Biochemist: The target is the addiction module toxin RelE from the Parcubacteria group, and the binder is a nanobody, numbered sequentially.

Target sequence: MASVKWSGSALQDLEKLDKVIGKRIVEKVGWLEQNFFDIVPERLHRDLRDLYKLRVGDYRAVYSVNQGLIIIEKVGHRRDIYK

Starting nanobody: EVQLVESGGGLVQPGGSLRLSCAASGFTLSSSDVIGWVRRAPGKGEELVARLLLLVDITSYADSVKGRFTISADISKNTAYLQMNSLRVEDTAVYYCAKQSMQYFSLRFNADYWGQGTLVTVSS

This is the structural model for those sequences.
């Protein structure tokens, strides 16, 4: 089972969201933690950073992976997450 | 210094109710905190009975207590609570309040701070 850590920036993003959306994102991140080794991570962009995205409706959680540690780097609407 | 202090334990008959309090001192509870209640019965290991993610108001409960226990917090009073209803003899345990930062949230409950515990005895 992988481990999850939230960056300070991701927590600030999460706090600004509507609570209903925030709950869905936290629950999906919990699902990611439990299932990480059974899925193929979806890259955020084919540019050179090792960043991945987790889809939650119209929202995304952007994460990186380091030696089994999943770091949630950013959370936001799909329109805003690529900026 | 930084402390969590539990109160509200005691002797109660089966079917009764108790409300446990967990007062934070030396620090302020914030929306970035995760609060847990853990119990230890004689001869048994620890059981996480309830957890509250303050940032998003998500609660979770052990199957053994679902529908009977409710975790809550009042940040303005720097206090978390565990409302325990329909108590059973098997709920007898020392109950600990614990705190974890949301930054280190995981499916495991790895608390940064623990209280001293408060004894709950459910007996006729």
């Amino acid at each position: 089972m992988a481990s999850v850590k939230w960056s300070g920036s991701a927590l600030q993003d999460l706090e600004k969201l509507d609570k209903v959306i925030g709950k869905r994102i936290v629950e999906k991140v919990g699902w990611l933690e439990q299932n990480f080794f059974d899925i193929v991570p979806e890259r955020l962009h084919r540019d050179l950073r090792d960043l991945y995205k987790l889809r939650v409706g119209d929202y995304r959680a952007v994460y990186s992976v380091n030696q089994g540690l999943i770091i949630i780097e950013k959370v936001g609407h799909r329109r805003d997450i690529y900026k | 210094e930084v402390q969590l202090v539990e109160s509200g334990g005691g002797l109660v008959q089966p079917g009764g109710s108790l409300r446990l309090s967990c007062a934070a001192s030396g620090f302020t509870l914030s929306s970035s905190d995760v609060i847990g209640w853990v119990r230890r019965a004689p001869g048994k290991g620890e059981e996480l009975v309830a957890r509250l993610l303050l940032l998003v108001d998500i609660t979770s409960y052990a199957d053994s207590v679902k529908g009977r226990f409710t975790i809550s917090a009042d940040i303005s009073k720097n206090t978390a609570y565990l409302q325990m209803n329909s108590l059973r003899v098997e709920d007898t345990a020392v109950y600990y309040c614990a705190k974890q930062s949301m930054q280190y949230f995981s499916l495991r409950f790895n608390a940064d701070y623990w209280g001293q515990g408060t004894l709950v005895t459910v007996s006729s």

Structural biologist: All the structures and binding outcomes here are computed, not measured.

Biochemist: What happens with L to S at position 55 in the binder's CDR2, plus F to Y at 105 in CDR3?

Structural biologist: The pair is expected to hurt. Binder L55 rests against target L14 and E15, with a backbone hydrogen bond to K19, while binder F105 only grazes the target. The mutant cannot be placed reliably, perhaps because serine leaves a nonpolar patch uncovered.

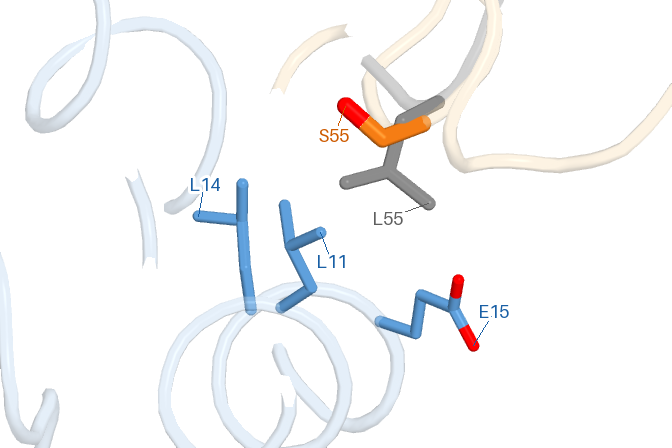
L to S at 55 near target L11, L14 and E15, with the old side chain gray, the new one orange and target residues blue. Throughout, dashed lines are the polar contacts of just the one model drawn; the description keeps to bonds found in a majority of the models.

Biochemist: And Q to S at 103 with A to P at 111, both in CDR3?

Structural biologist: The prediction is essentially unchanged. Serine loses glutamine's contact with target K5 but keeps the backbone hydrogen bond to W6 on that strand, suggesting the main chain matters most here. Neither residue at 111 steadily touches the target.

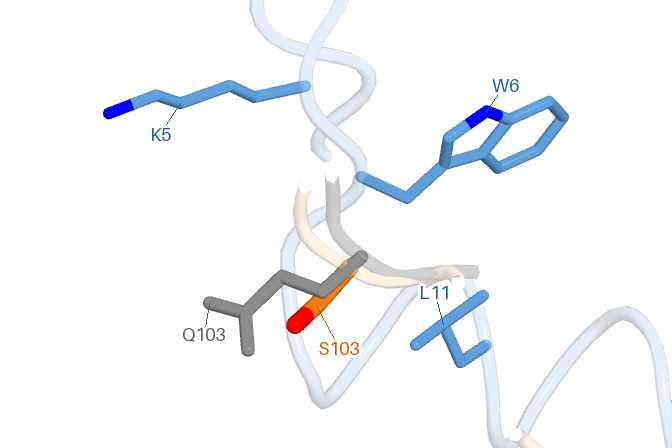
Q to S at 103, beside target K5, W6 and L11.

Biochemist: What about I to R at 58 in CDR2 and S to Y at 106 in CDR3?

Structural biologist: That is a predicted loss. Binder I58 lies against K23 and V26 on a target helix, and binder S106 brushes target E33. Arginine might repel the lysine, or tyrosine might crowd the helix, but there is no dependable structure to tell us.

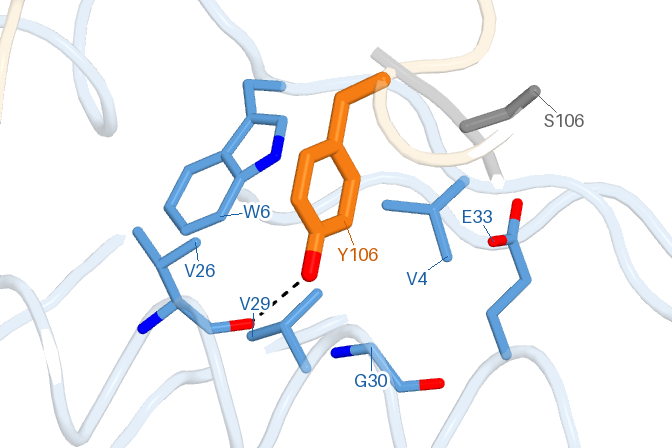
S to Y at 106, with target V4, W6, G30 and E33.

Biochemist: Suppose we take S to R at 106 and L to K at 107.

Structural biologist: The calculation disfavors it. Binder L107 contacts target E33 and Q34, with a backbone hydrogen bond to E33. Positive charges near a glutamate sound attractive, yet this mutant finds no convincing fit.

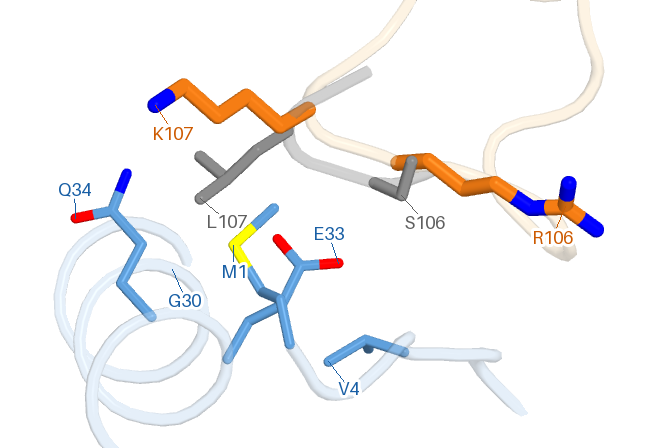
L to K at 107 and S to R at 106, near target G30, E33 and Q34.

Biochemist: How does D to K at 57 fare alongside L to S at 107?

Structural biologist: It comes out about even, so the starting design remains the current lead. Serine keeps the backbone bond to target E33 and trades leucine's packing for another hydrogen bond to that glutamate, which may compensate. Binder position 57 has no lasting contact either way.

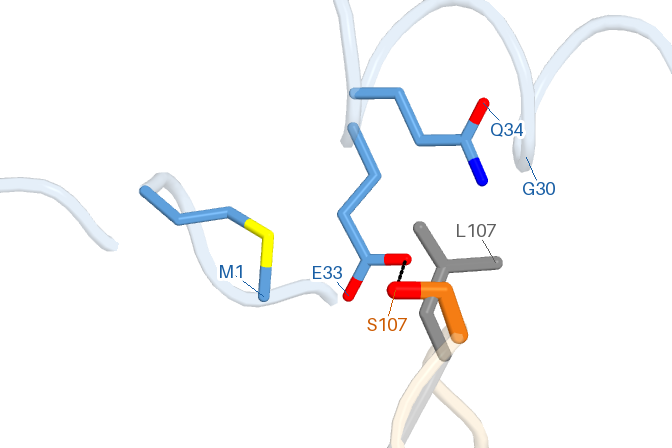
L to S at 107, with target M1, G30, E33 and Q34.

Biochemist: What of L to R at 55 with V to A at 56?

Structural biologist: The modelled interface deteriorates, and the binder's position becomes uncertain. Its V56 spans target L14, G22 and V26, next to the patch its L55 covers. Adding charge while trimming nonpolar surface probably suits this region poorly.

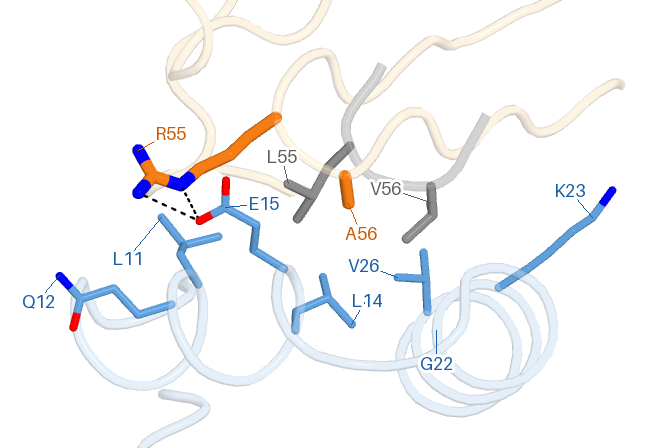
L to R at 55 and V to A at 56, near target L14, E15, G22 and V26.

Biochemist: And I to A at 58 alone?

Structural biologist: That is a predicted gain, and it becomes the current lead. Alanine still touches target K23 but gives up V26. The contacts don't explain the benefit, though a smaller side chain may let CDR2 settle more comfortably.

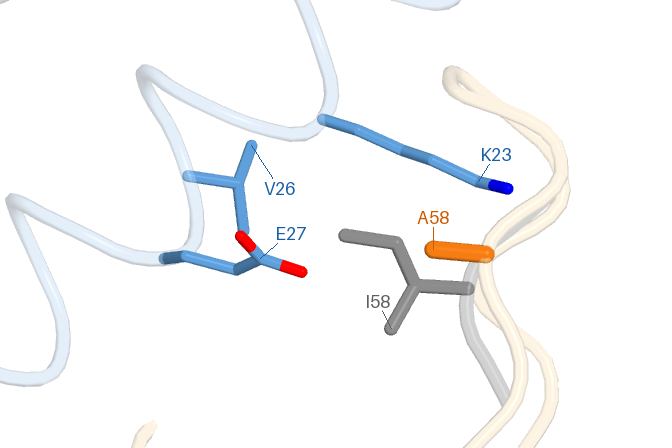
I to A at 58, beside target K23, V26 and E27.

Biochemist: From there, what about S to W at 31 in CDR1, A to Q at 58 and M to W at 102 in CDR3?

Structural biologist: The predicted loss is large, with no trustworthy arrangement of the complex. In the lead, binder S31 hydrogen bonds to target E15, and binder M102 nestles among target W6, L11 and V26. Every substitution adds bulk, so crowding is plausible, but none can be singled out.

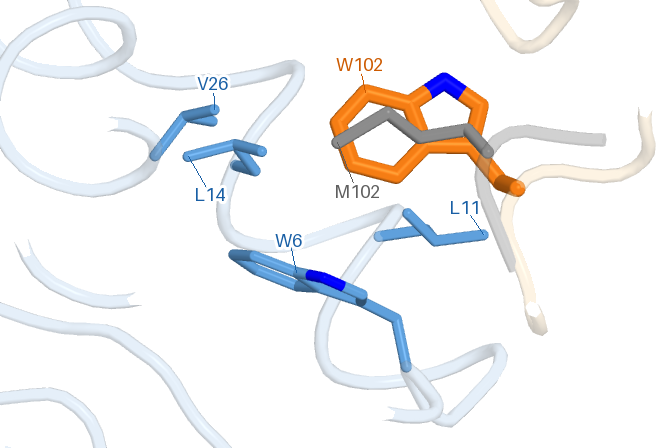
M to W at 102, among target W6, L11, L14 and V26.

Biochemist: Consider L to K at 55, V to D at 56 and F to M at 105.

Structural biologist: They are strongly disfavored by the calculation, which cannot settle on a placement. The lead's V56 meets target G22, K23 and V26, and its F105 also leans on V26. Burying charges at 55 and 56 would likely be costly, since they must shed water.

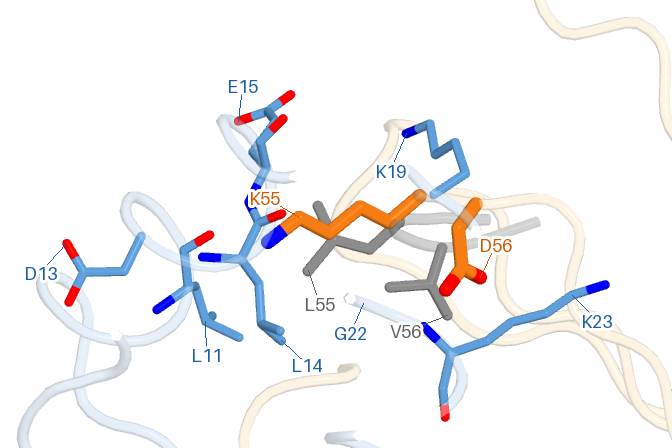
V to D at 56 and L to K at 55, laid onto the earlier design's pose near target L14, E15, K19 and K23.

Biochemist: What do M to V at 102 and R to Y at 108 do?

Structural biologist: They are expected to hurt. Valine reaches target L11 but loses W6 and V26, while either residue at 108 touches target M1. Contacts shift elsewhere too: binder D57 gains a salt bridge to target K19, and binder L55 loses its backbone bond there. Valine may simply be too short for methionine's pocket.

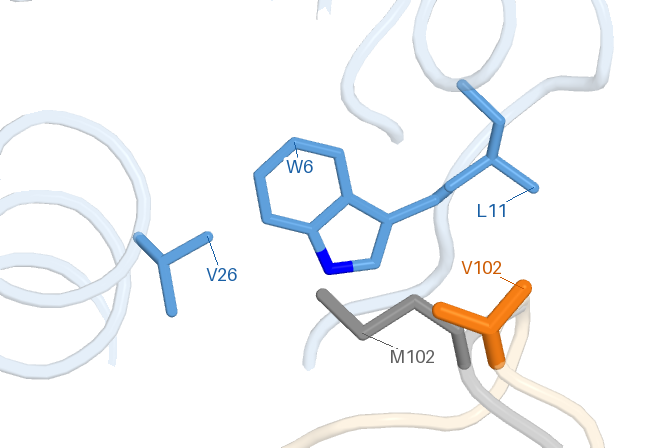
M to V at 102, with target W6, L11 and V26.

Biochemist: And S to Y at 31 with Y to Q at 104?

Structural biologist: This mutant is far inferior by the score, and its binding geometry is unresolved. It replaces both the serine bonded to target E15 and the ring lying against target K5. Either change could be responsible.

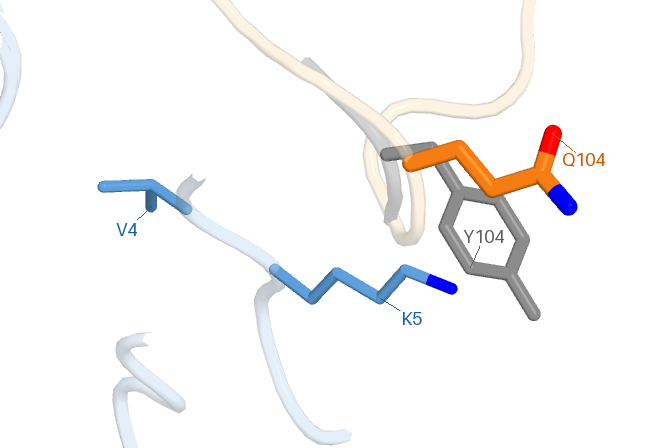
Y to Q at 104, beside target V4 and K5.

Biochemist: How about S to V at 31 and L to V at 55?

Structural biologist: The modelled interface deteriorates. Binder V31 touches target E15 but has no hydroxyl to bond with it. Binder V55 still meets target L14 and E15, without the backbone bond to K19, and binder Q103 slips off target K5. The missing hydrogen bonds may account for the loss.

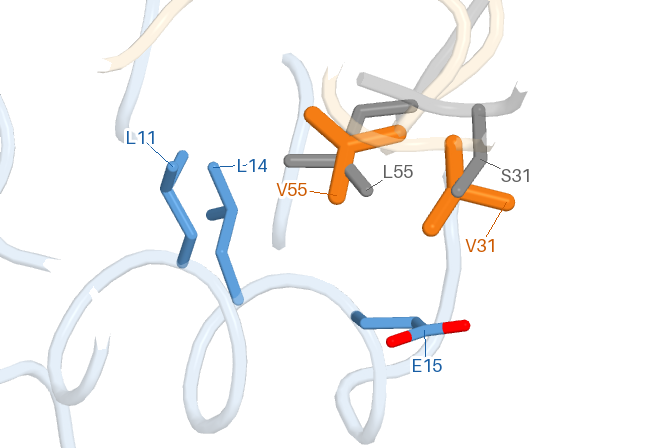
L to V at 55 and S to V at 31, near target L11, L14 and E15.

Biochemist: What follows from V to Q at 56 and L to R at 107?

Structural biologist: A large predicted loss, with no credible docked structure. The lead's L107 lies along target M1, G30, E33 and Q34. Serine was tolerated there, so polarity at 107 alone seems an unlikely cause. Arginine's size and charge, or glutamine's amide facing target V26, could be the trouble.

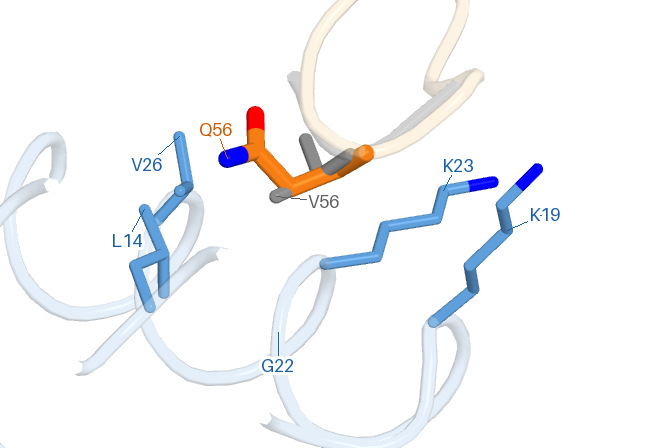
V to Q at 56, with target L14, G22, K23 and V26.

Biochemist: And L to I at 55 with V to L at 56?

Structural biologist: The calculation favors the pair, and both carry forward. Isoleucine retains leucine's contacts and adds target L11. Binder L56 keeps target G22 while exchanging K23 and V26 for L14 and K19. Together they may cover the nonpolar face of these helices more closely.

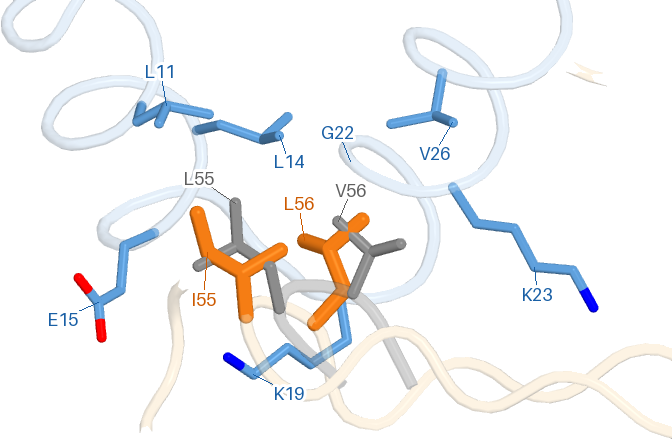
V to L at 56 and L to I at 55, near target L11, L14, K19 and G22.

Biochemist: Take L to I at 56, Q to S at 103 and L to G at 107.

Structural biologist: The modelled interface improves, making this the current lead. Binder I56 leaves target K19 and recovers K23 and V26. Binder S103 drops target K5 but holds the backbone bond to W6. Glycine makes no persistent contact, and binder R108 loses target M1. However, binder F105 gains a backbone hydrogen bond to target W6, and binder S106 meets target V4. CDR3 may be reseating, though the credit cannot be divided.

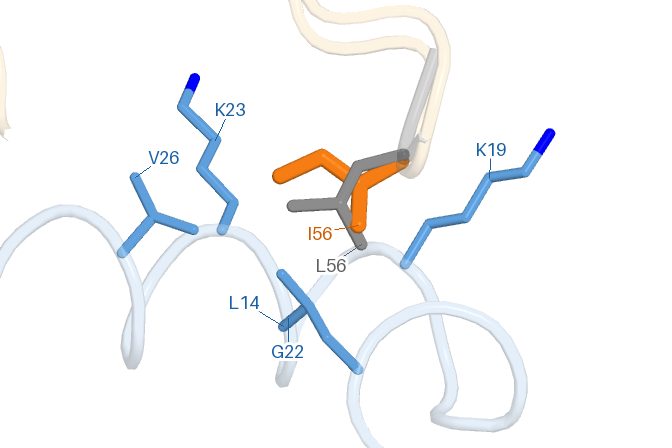
L to I at 56, among target L14, K19, G22, K23 and V26.

Biochemist: What about G to T at 107 by itself?

Structural biologist: It is inferior by the score, so glycine stays. Threonine touches target G30 and hydrogen bonds to E33 and Q34, but the binder loses its F105 bond to target W6 and its S106 contact with target V4. Those strand contacts appear to be worth more than the new ones.

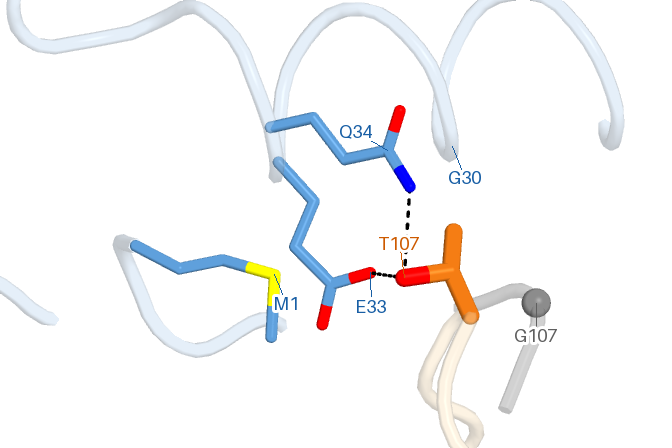
G to T at 107, beside target M1, G30, E33 and Q34.

Biochemist: And L to I at 53 with I to V at 56, both in CDR2?

Structural biologist: They are expected to help, and both enter the current lead. Position 53 only skims target V26 either way, and valine meets target L14, G22, K23 and V26 just as isoleucine does. The contacts leave this gain unexplained.

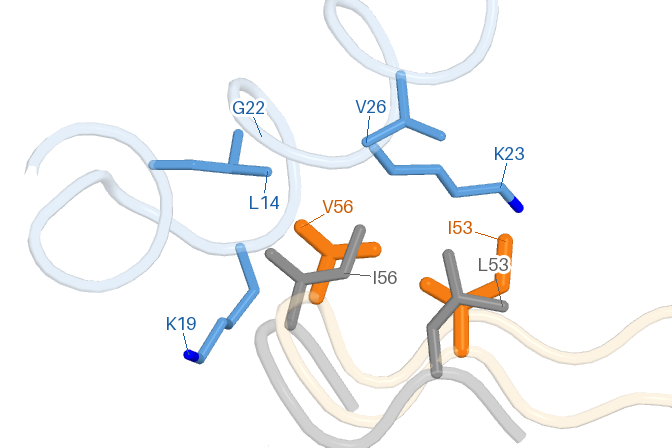
I to V at 56 and L to I at 53, with target L14, G22, K23 and V26.

Biochemist: How do S to D at 101 and F to Y at 105 compare?

Structural biologist: The calculation is indifferent, so the lead stands. Binder position 101 stays without a stable partner. Tyrosine preserves the backbone bond to target W6 and the contact with V26, so either ring seems to serve.

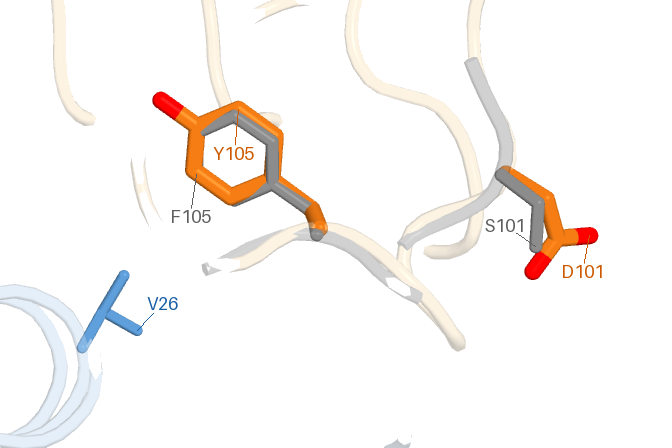
F to Y at 105 and S to D at 101, shown with target V26.

Biochemist: What about S to F at 31, I to V at 55 and V to I at 56?

Structural biologist: The modelled interface deteriorates sharply. Phenylalanine lies against target L11, Q12 and E15 but forfeits the E15 hydrogen bond. Binder V55 no longer reaches target L11, position 56 keeps its partners, and binder A58 loses target K23. The added aromatic surface apparently cannot offset these losses.

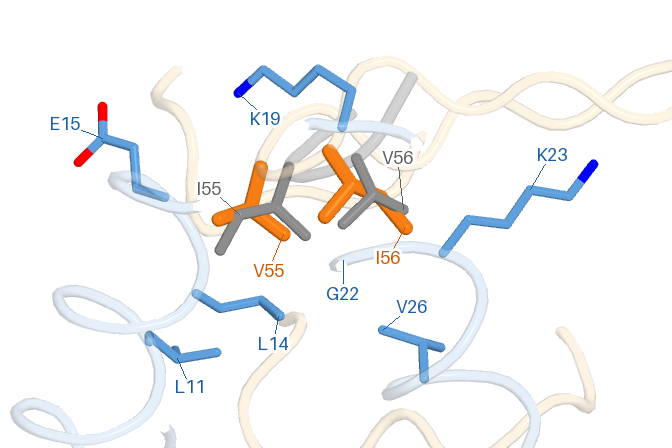
V to I at 56 and I to V at 55, near target L11, L14, E15 and V26.

Biochemist: Which design comes out best overall?

Structural biologist: The one carrying L to I at 53 and 55, I to A at 58, Q to S at 103 and L to G at 107. It is far superior to the start by the score, and its interface is predicted with confidence.

Its sequence: EVQLVESGGGLVQPGGSLRLSCAASGFTLSSSDVIGWVRRAPGKGEELVARLILIVDATSYADSVKGRFTISADISKNTAYLQMNSLRVEDTAVYYCAKQSMSYFSGRFNADYWGQGTLVTVSS

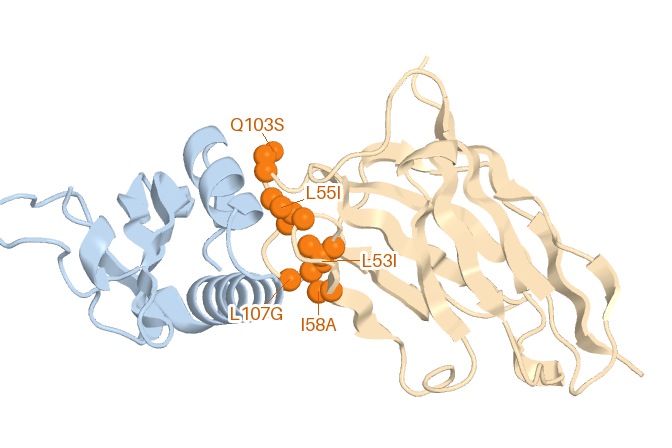
The whole final complex, with the target pale blue, the binder pale orange and side chains that differ from the start as orange spheres.

Biochemist: So what does this target want from a binder?

Structural biologist: The predictions favor aliphatic CDR2 side chains against the target's helices: isoleucine at 55 over L11, L14 and E15, valine at 56 over L14, G22, K23 and V26, and a small alanine at 58 beside K23. They also favor keeping serine at 31 to bond with target E15, and a long, flexible methionine at 102 among target W6, L11 and V26.

Along the target's strand, binder positions 103 and 105 make backbone bonds to W6. Serine suffices at 103, and phenylalanine or tyrosine at 105. Glycine is preferred to threonine at 107, perhaps because it lets binder S106 reach target V4 as well as G30 and E33.

The calculation disfavors mutants with polar or charged residues at 55 or 56, bulky ones at 31, 58 or 106, valine or tryptophan at 102, or long basic ones at 107. Those warnings come from combined substitutions, so each is an inference.